User: The target is the biotin carboxyl carrier protein of acetyl-CoA carboxylase from Hyphomicrobiales, and the binder is a nanobody.

Target: PCLSRPGRRSRGDGPRSRPGPGAAPERGKTHPGAVPSPMVGTAYLRPSPEAKAFVEVGSRVEVGDKLLLIEAMKTFNEIVAPRAGTVAAIFVEDGQPVEYGEALIVIE

Starting nanobody: QVQLQESGGGLVQPGGSLRLSCAASGSISSFLILGWYRQPPGKQREWVATINFKDYTRYADSVKGRFAISRDNAKNTVYLQMNDLKPEDTAVYYCNARLRPSDSWGQGTQVTVSS

In silico complex, binder last:
Amino acid sequence: PCLSRPGRRSRGDGPRSRPGPGAAPERGKTHPGAVPSPMVGTAYLRPSPEAKAFVEVGSRVEVGDKLLLIEAMKTFNEIVAPRAGTVAAIFVEDGQPVEYGEALIVIE
Amino acid sequence: QVQLQESGGGLVQPGGSLRLSCAASGSISSFLILGWYRQPPGKQREWVATINFKDYTRYADSVKGRFAISRDNAKNTVYLQMNDLKPEDTAVYYCNARLRPSDSWGQGTQVTVSS
Repeated sequence: PCLSRPGRRSRGDGPRSRPGPGAAPERGKTHPGAVPSPMVGTAYLRPSPEAKAFVEVGSRVEVGDKLLLIEAMKTFNEIVAPRAGTVAAIFVEDGQPVEYGEALIVIE
Repeated sequence: QVQLQESGGGLVQPGGSLRLSCAASGSISSFLILGWYRQPPGKQREWVATINFKDYTRYADSVKGRFAISRDNAKNTVYLQMNDLKPEDTAVYYCNARLRPSDSWGQGTQVTVSS
């Protein structure tokens, strides 16, 4: 059995009621669809606290669609989709620090 | 665009404390990041502390352990508690609220640390 995340996360078990077309990518594994952070900063998944996130797992995106923001050195930097596809995983949360090269989102 | 007004500056002796306040004309919960910056005499404005909408805080190395940023969304106010003040902390302190595409800045409040 694949990823299982009941209603919590951190857990390692297989899938649950939605085995789907494949296991969700896991953080720390190499994935050809990973979008890495181009900089050290702080990630935000939405344009303002009350707004919807730019994308969610399952969202379809086109090249250039906004995925998230990284705030660094007084500037919000938009991270955009480098290819079209479906968002398979999101590894960061609003307000989370990120490092250069850290995988942020997987697009398949 | 929200208007920001700082207060609480003044003259204080080394080792003393001050609490700066930044009153906003609108809801501060609408901003991703709120912060304090300062401009020492003859120097460029420098970052001091930030708090984001998830309440994560960050501080410049020179103030860690001495300063604390906080906010009160009900009062639309951001605070900077400054303890163990040093002459090097003398500056005009500015409040900042960040939302794309542009920031909002206050006009500043003078803090002078002197015997």

How does this design sit?

Reply: It has no reliably predicted position on the target. All structures and outcomes here are computed, with effects judged at the interface rather than measured. Numbering runs sequentially along each chain, and each step changes the template, the best nanobody so far.

User: The first step changes Leu32 to Arg in CDR1, with no contacts established. Would the predicted hold be firmer?

Reply: No, less firm. Neither version settles into place, so contacts cannot explain why.

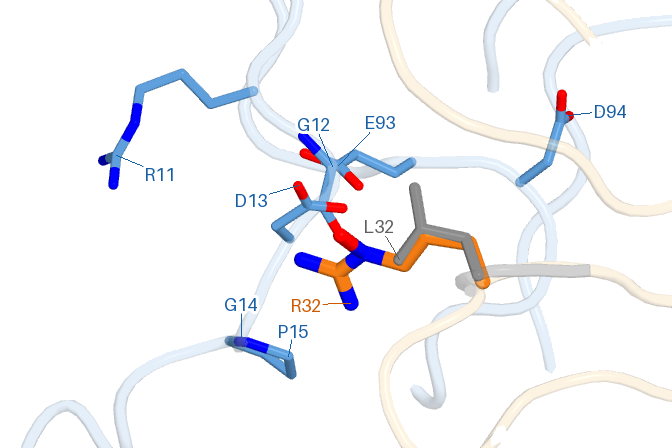
Leu32 to Arg near target Arg11, Asp13, Glu93 and Asp94, with the old binder laid onto the new pose (old side chain gray, new orange, target blue). Throughout, dashed lines are the polar contacts of just the one model drawn; the discussion ignores those that don't recur across predictions.

User: What does Tyr56 to Lys, in CDR2 and also without known partners, do to predicted affinity?

Reply: Nothing meaningful. The position remains uncertain, and the starting design stays the template.

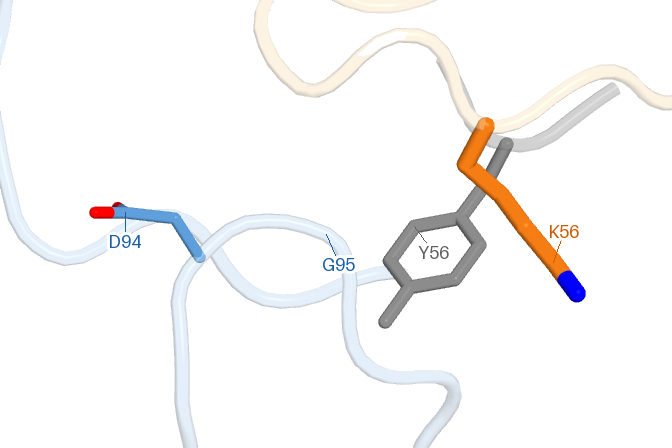
Tyr56 to Lys, with target Asp94 and Gly95.

User: Neither Ser29 nor Ile33 in CDR1 has defined contacts. Are Ser29 to Ala and Ile33 to Val together predicted to be enhancing, neutral or detrimental?

Reply: Enhancing, and both carry forward. A credible pose emerges, with Val33 against target Tyr44, Glu71 and Phe76, and Ala29 grazing target Pro49 and Glu50. Smaller side chains may let the loop settle, though neither change can be credited alone.

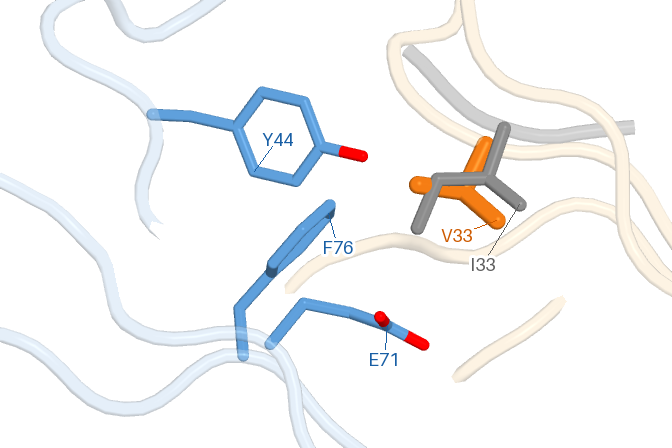
Ile33 to Val, with target Tyr44, Glu71 and Phe76.

User: Binder Leu32 now rests on target Tyr44, Pro47, Ser48, Pro49 and Phe76. True or false: Leu32 to Ala binds less tightly than the template in the prediction.

Reply: True, far less tightly, and the pose becomes unreliable. Alanine is probably too short to fill this patch of aromatic and proline rings.

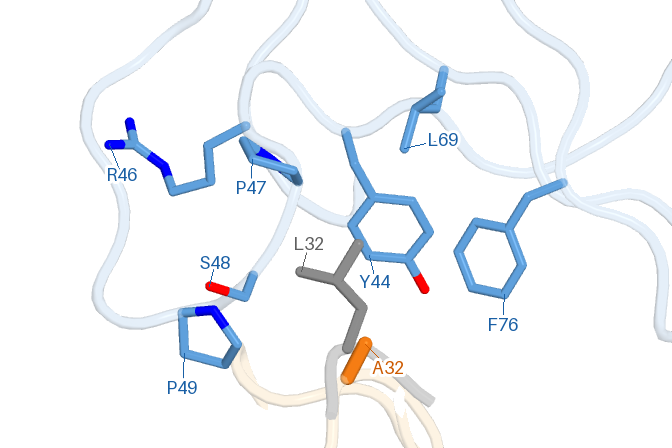
Leu32 to Ala, with target Tyr44, Pro47, Pro49 and Phe76.

User: Arg100 in CDR3 touches target Phe76 and forms a salt bridge with Glu78, but lies near positive Lys66. Would Arg100 to Pro give a firmer modelled grip?

Reply: Yes, and it joins the template. Pro100 keeps the Phe76 contact, while binder Lys54, Tyr56 and Leu99 gain target Asp94, Gly95 and Ser48 respectively. Relieved repulsion and a stiffer loop may outweigh the lost salt bridge and packing on target Pro47 and Thr75.

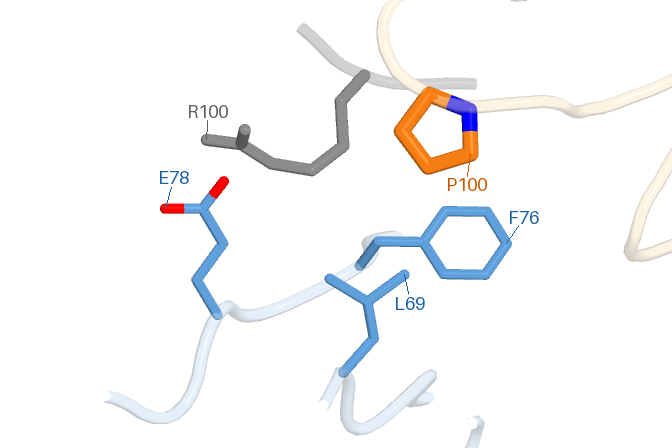
Arg100 to Pro, with target Leu69, Phe76 and Glu78.

User: Binder Lys54 lies against target Asp94, and Pro100 against Phe76. How do Lys54 to Arg and Pro100 to Leu affect computed affinity?

Reply: They lower it. Leu100 adds target Leu69, but Arg54 only brushes Asp94 and Gly95, and binder Leu99 leaves Ser48. Looser packing or lost proline rigidity could be responsible.

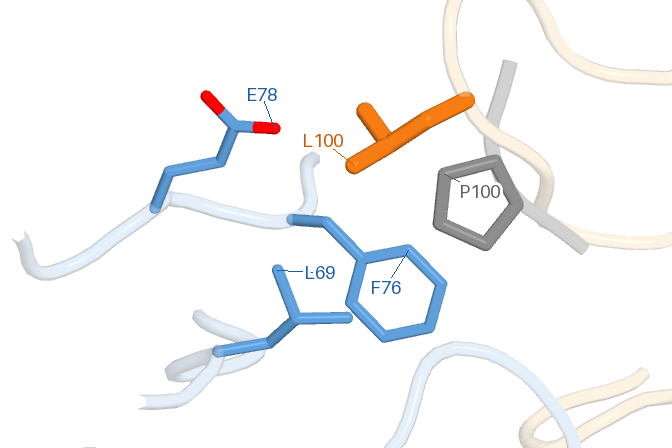
Pro100 to Leu, with target Leu69, Phe76 and Glu78.

User: Next come Ala29 to Ser, Phe31 to Tyr, Asn52 to Ser and Arg98 to Glu. The first two positions skim target Pro49, Asn52 hydrogen-bonds to Tyr44, and Arg98 touches Lys74 and Phe76 while bonding to the Met73 and Lys74 backbone. How is the predicted effect classed?

Reply: Strongly detrimental. Those hydrogen bonds disappear, and binder Val33 loses target Phe76. Glu98 forms a salt bridge with target Lys74 but sits near negative Glu71. That repulsion may contribute, although the four changes cannot be separated.

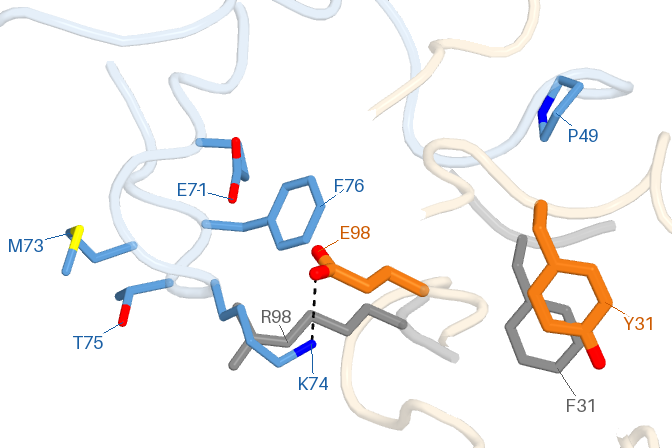
Arg98 to Glu and Phe31 to Tyr, with target Pro49, Glu71, Met73, Lys74 and Phe76.

User: Leu99 in CDR3 leans on target Ser48. Is it true that Leu99 to Ser weakens predicted binding?

Reply: False; it tightens it and is kept. Ser99 hydrogen-bonds to the backbone of target Pro47, while binder Leu32 regains Pro47 and Pro100 reaches Leu69. A polar side chain seems to suit this loop edge better.

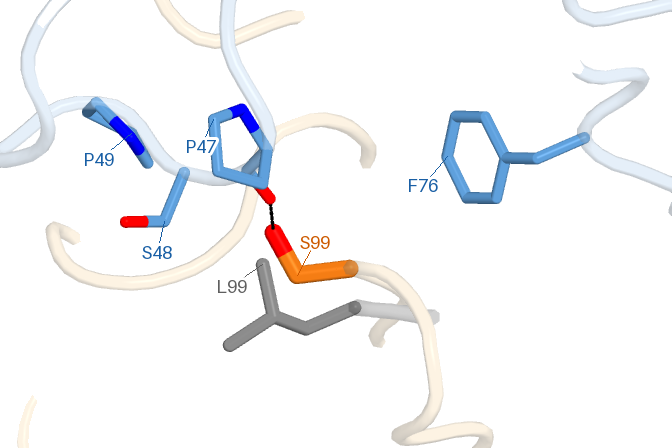
Leu99 to Ser, with target Pro47, Ser48, Pro49 and Phe76.

User: Binder Phe31 only grazes target Pro49. With Phe31 to Ile, is a firmer hold expected?

Reply: No, a weaker one. Ile31 makes the same faint contact, so the interface offers no explanation. The ring might support CDR1's shape.

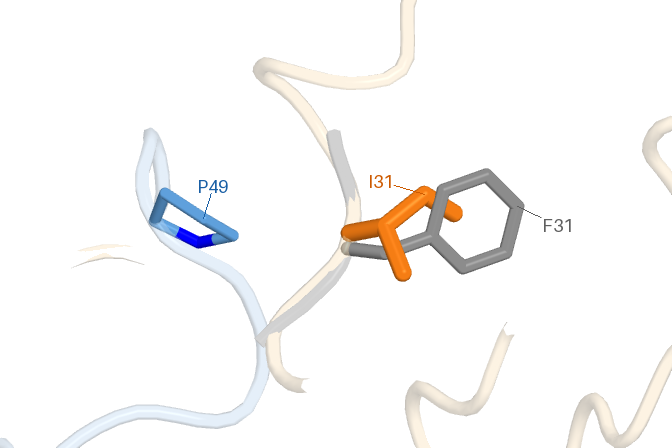
Phe31 to Ile, with target Pro49.

User: Binder Lys54 still meets target Asp94. What happens to modelled affinity with Lys54 to His?

Reply: It falls, although His54 still touches Asp94. A flexible, positive lysine may complement that acid better than a mostly neutral ring.

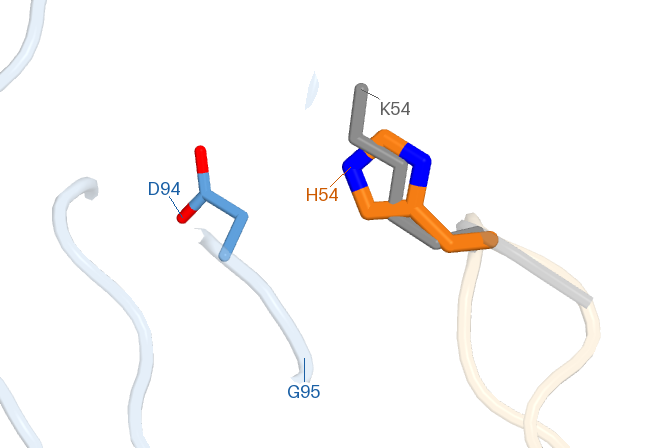
Lys54 to His, with target Asp94 and Gly95.

User: Binder Phe31 skims target Pro49, and Leu32 covers the Tyr44 and Phe76 patch. Are Phe31 to Gly and Leu32 to Ile computed to help, hurt or do neither?

Reply: They hurt greatly, leaving no dependable pose. Glycine may loosen CDR1, and isoleucine's branch near the backbone may fit poorly. Either or both could matter.

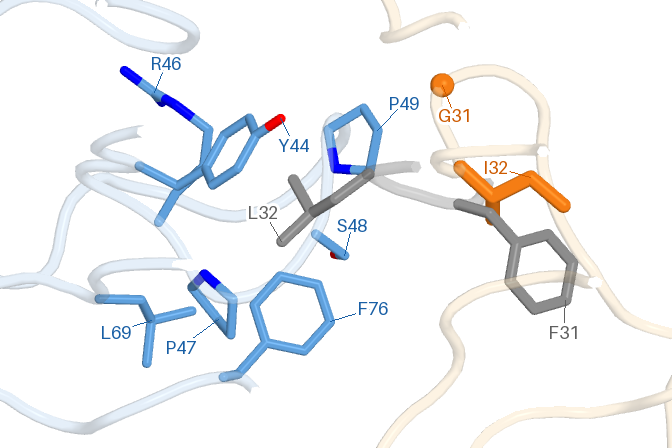
Leu32 to Ile and Phe31 to Gly, laid onto the earlier pose, with target Tyr44, Pro47, Pro49 and Phe76.

User: Pro101 in CDR3 makes no lasting target contact. True or false: Pro101 to Gly is predicted to bind less tightly.

Reply: False; it binds more tightly and becomes the template. Gly101 has no steady partner either, so any benefit is presumably indirect, perhaps an easier turn in the loop.

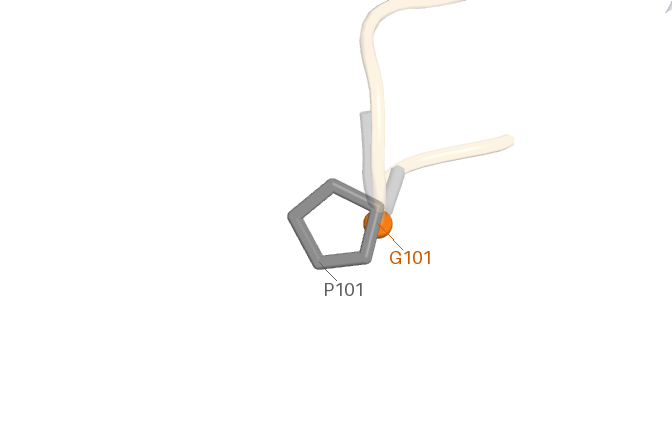
Pro101 to Gly, with no target residue close enough to draw.

User: Binder Tyr56 now lies on target Pro97. Would Tyr56 to Ile strengthen the predicted grip?

Reply: No, it stays about the same, so tyrosine remains. Ile56 rests on target Gly95 instead. With lysine also neutral earlier, this position appears tolerant.

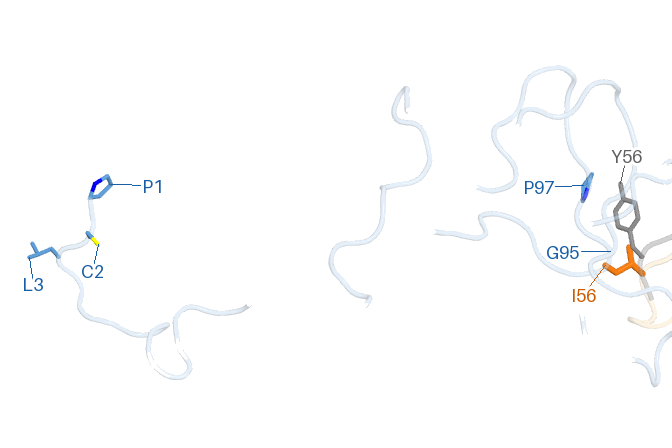
Tyr56 to Ile, with target Gly95 and Pro97.

User: Consider Ser30 to Ile, Arg58 to Asp, Arg98 to Asn and Ser99 to Lys. On the target, Ser30 hydrogen-bonds to Glu50, Arg58 brushes Glu71, and Ser99 skims Pro47 and Phe76. Arg98 now pairs with Glu71, besides touching Lys74 and Phe76. Where does computed affinity go?

Reply: Up, and all four carry forward. Asn98 retains Phe76 and a hydrogen bond to the target's Lys74 backbone. Ile30 and Lys99 touch only lightly, Asp58 has no steady contact, and binder Asn52 loses its hydrogen bond. Binder Phe53 gains target Arg46, while Asn96 and Asp103 engage Lys74. Removing Arg98's charge may make that lysine easier to hold, but those two bonds also appear in the much weaker Glu98 variant, so they cannot be the whole explanation.

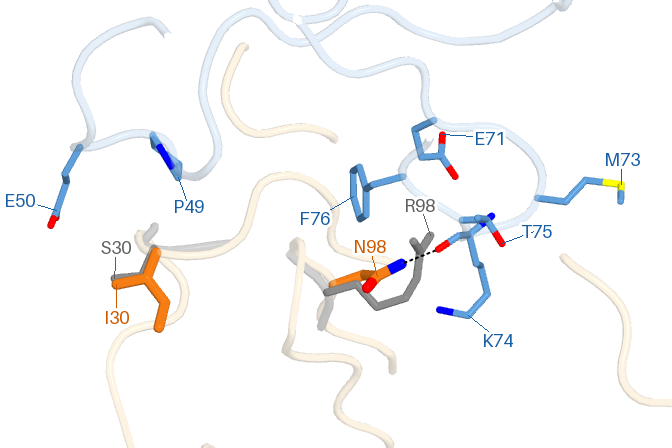
Arg98 to Asn and Ser30 to Ile, with target Glu50, Glu71, Lys74 and Phe76.

User: Binder Leu32 still spans target Tyr44, Pro47, Ser48, Pro49 and Phe76. Is Leu32 to His enhancing, neutral or detrimental in the model?

Reply: Detrimental. His32 gains a hydrogen bond to the target's Arg46 backbone but loses both prolines, and binder Pro100 leaves target Leu69. Snug nonpolar packing appears to be worth more here.

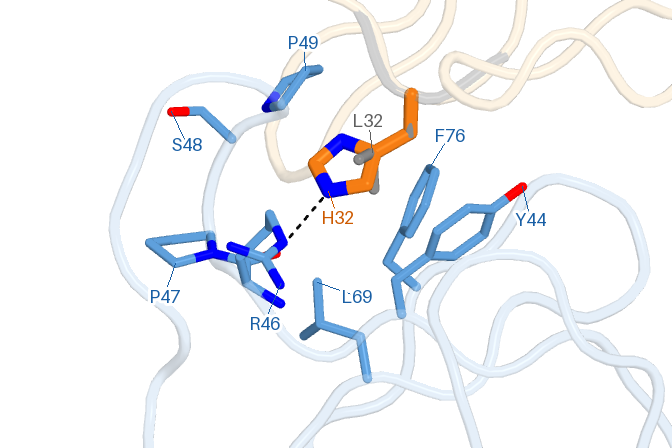
Leu32 to His, with the old binder laid onto the new pose, beside target Tyr44, Arg46, Pro47, Pro49 and Phe76.

User: Binder Lys99 lightly touches target Pro47, Ser48 and Phe76. True or false: Lys99 to Phe loosens predicted binding.

Reply: True. Phe99 merely brushes Pro47 and Phe76. As with leucine earlier, a bulky hydrophobic group probably finds too little to bury itself against.

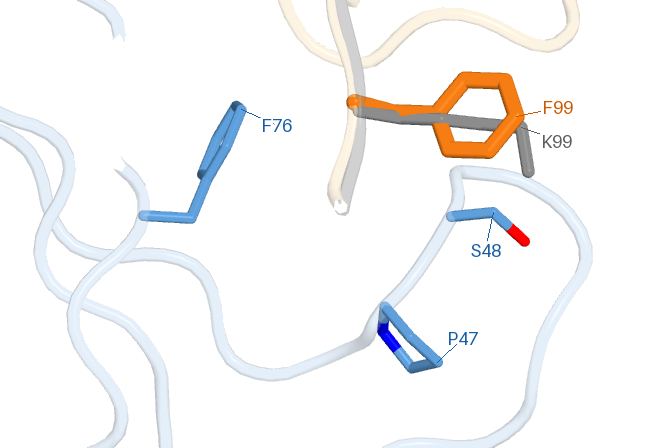
Lys99 to Phe, with target Pro47, Ser48 and Phe76.

User: Which design is best overall?

Reply: The template carrying Ala29, Ile30, Val33, Asp58, Asn98, Lys99, Pro100 and Gly101. It is predicted to bind far better than the start, with a well-defined interface.

Final nanobody: QVQLQESGGGLVQPGGSLRLSCAASGSIAIFLVLGWYRQPPGKQREWVATINFKDYTDYADSVKGRFAISRDNAKNTVYLQMNDLKPEDTAVYYCNANKPGSDSWGQGTQVTVSS

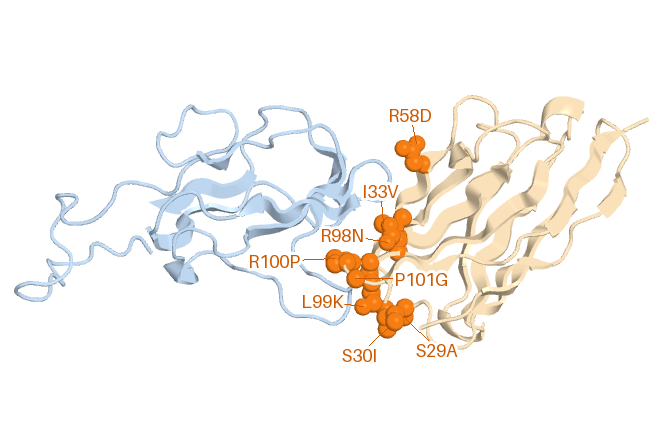
The final complex, with the target pale blue, the binder pale orange, and side chains that differ from the start as orange spheres.

User: What does this target want from a binder?

Reply: The predictions favor nonpolar packing across target Tyr44, Phe76 and the Pro47 to Pro49 loop. Binder Leu32 is central, and no replacement tried matches it. Val33, Asn52 and Phe53 also cover target Tyr44, while Pro100 meets target Pro47, Leu69 and Phe76.

Target Lys74 is a second anchor, with binder Tyr37 and Trp105 packing against it, Asn96 and Asn98 supplying hydrogen bonds, and Asp103 the opposite charge. Target Asp94 appears to prefer lysine at binder position 54.

Elsewhere in the binder, the predictions favor phenylalanine at 31, a polar residue at 99 and glycine at 101, with some freedom at 56. They argue against shrinking Leu32 or making it polar, against bulky hydrophobic groups at 99 and, less certainly, against an acid at 98 beside target Glu71.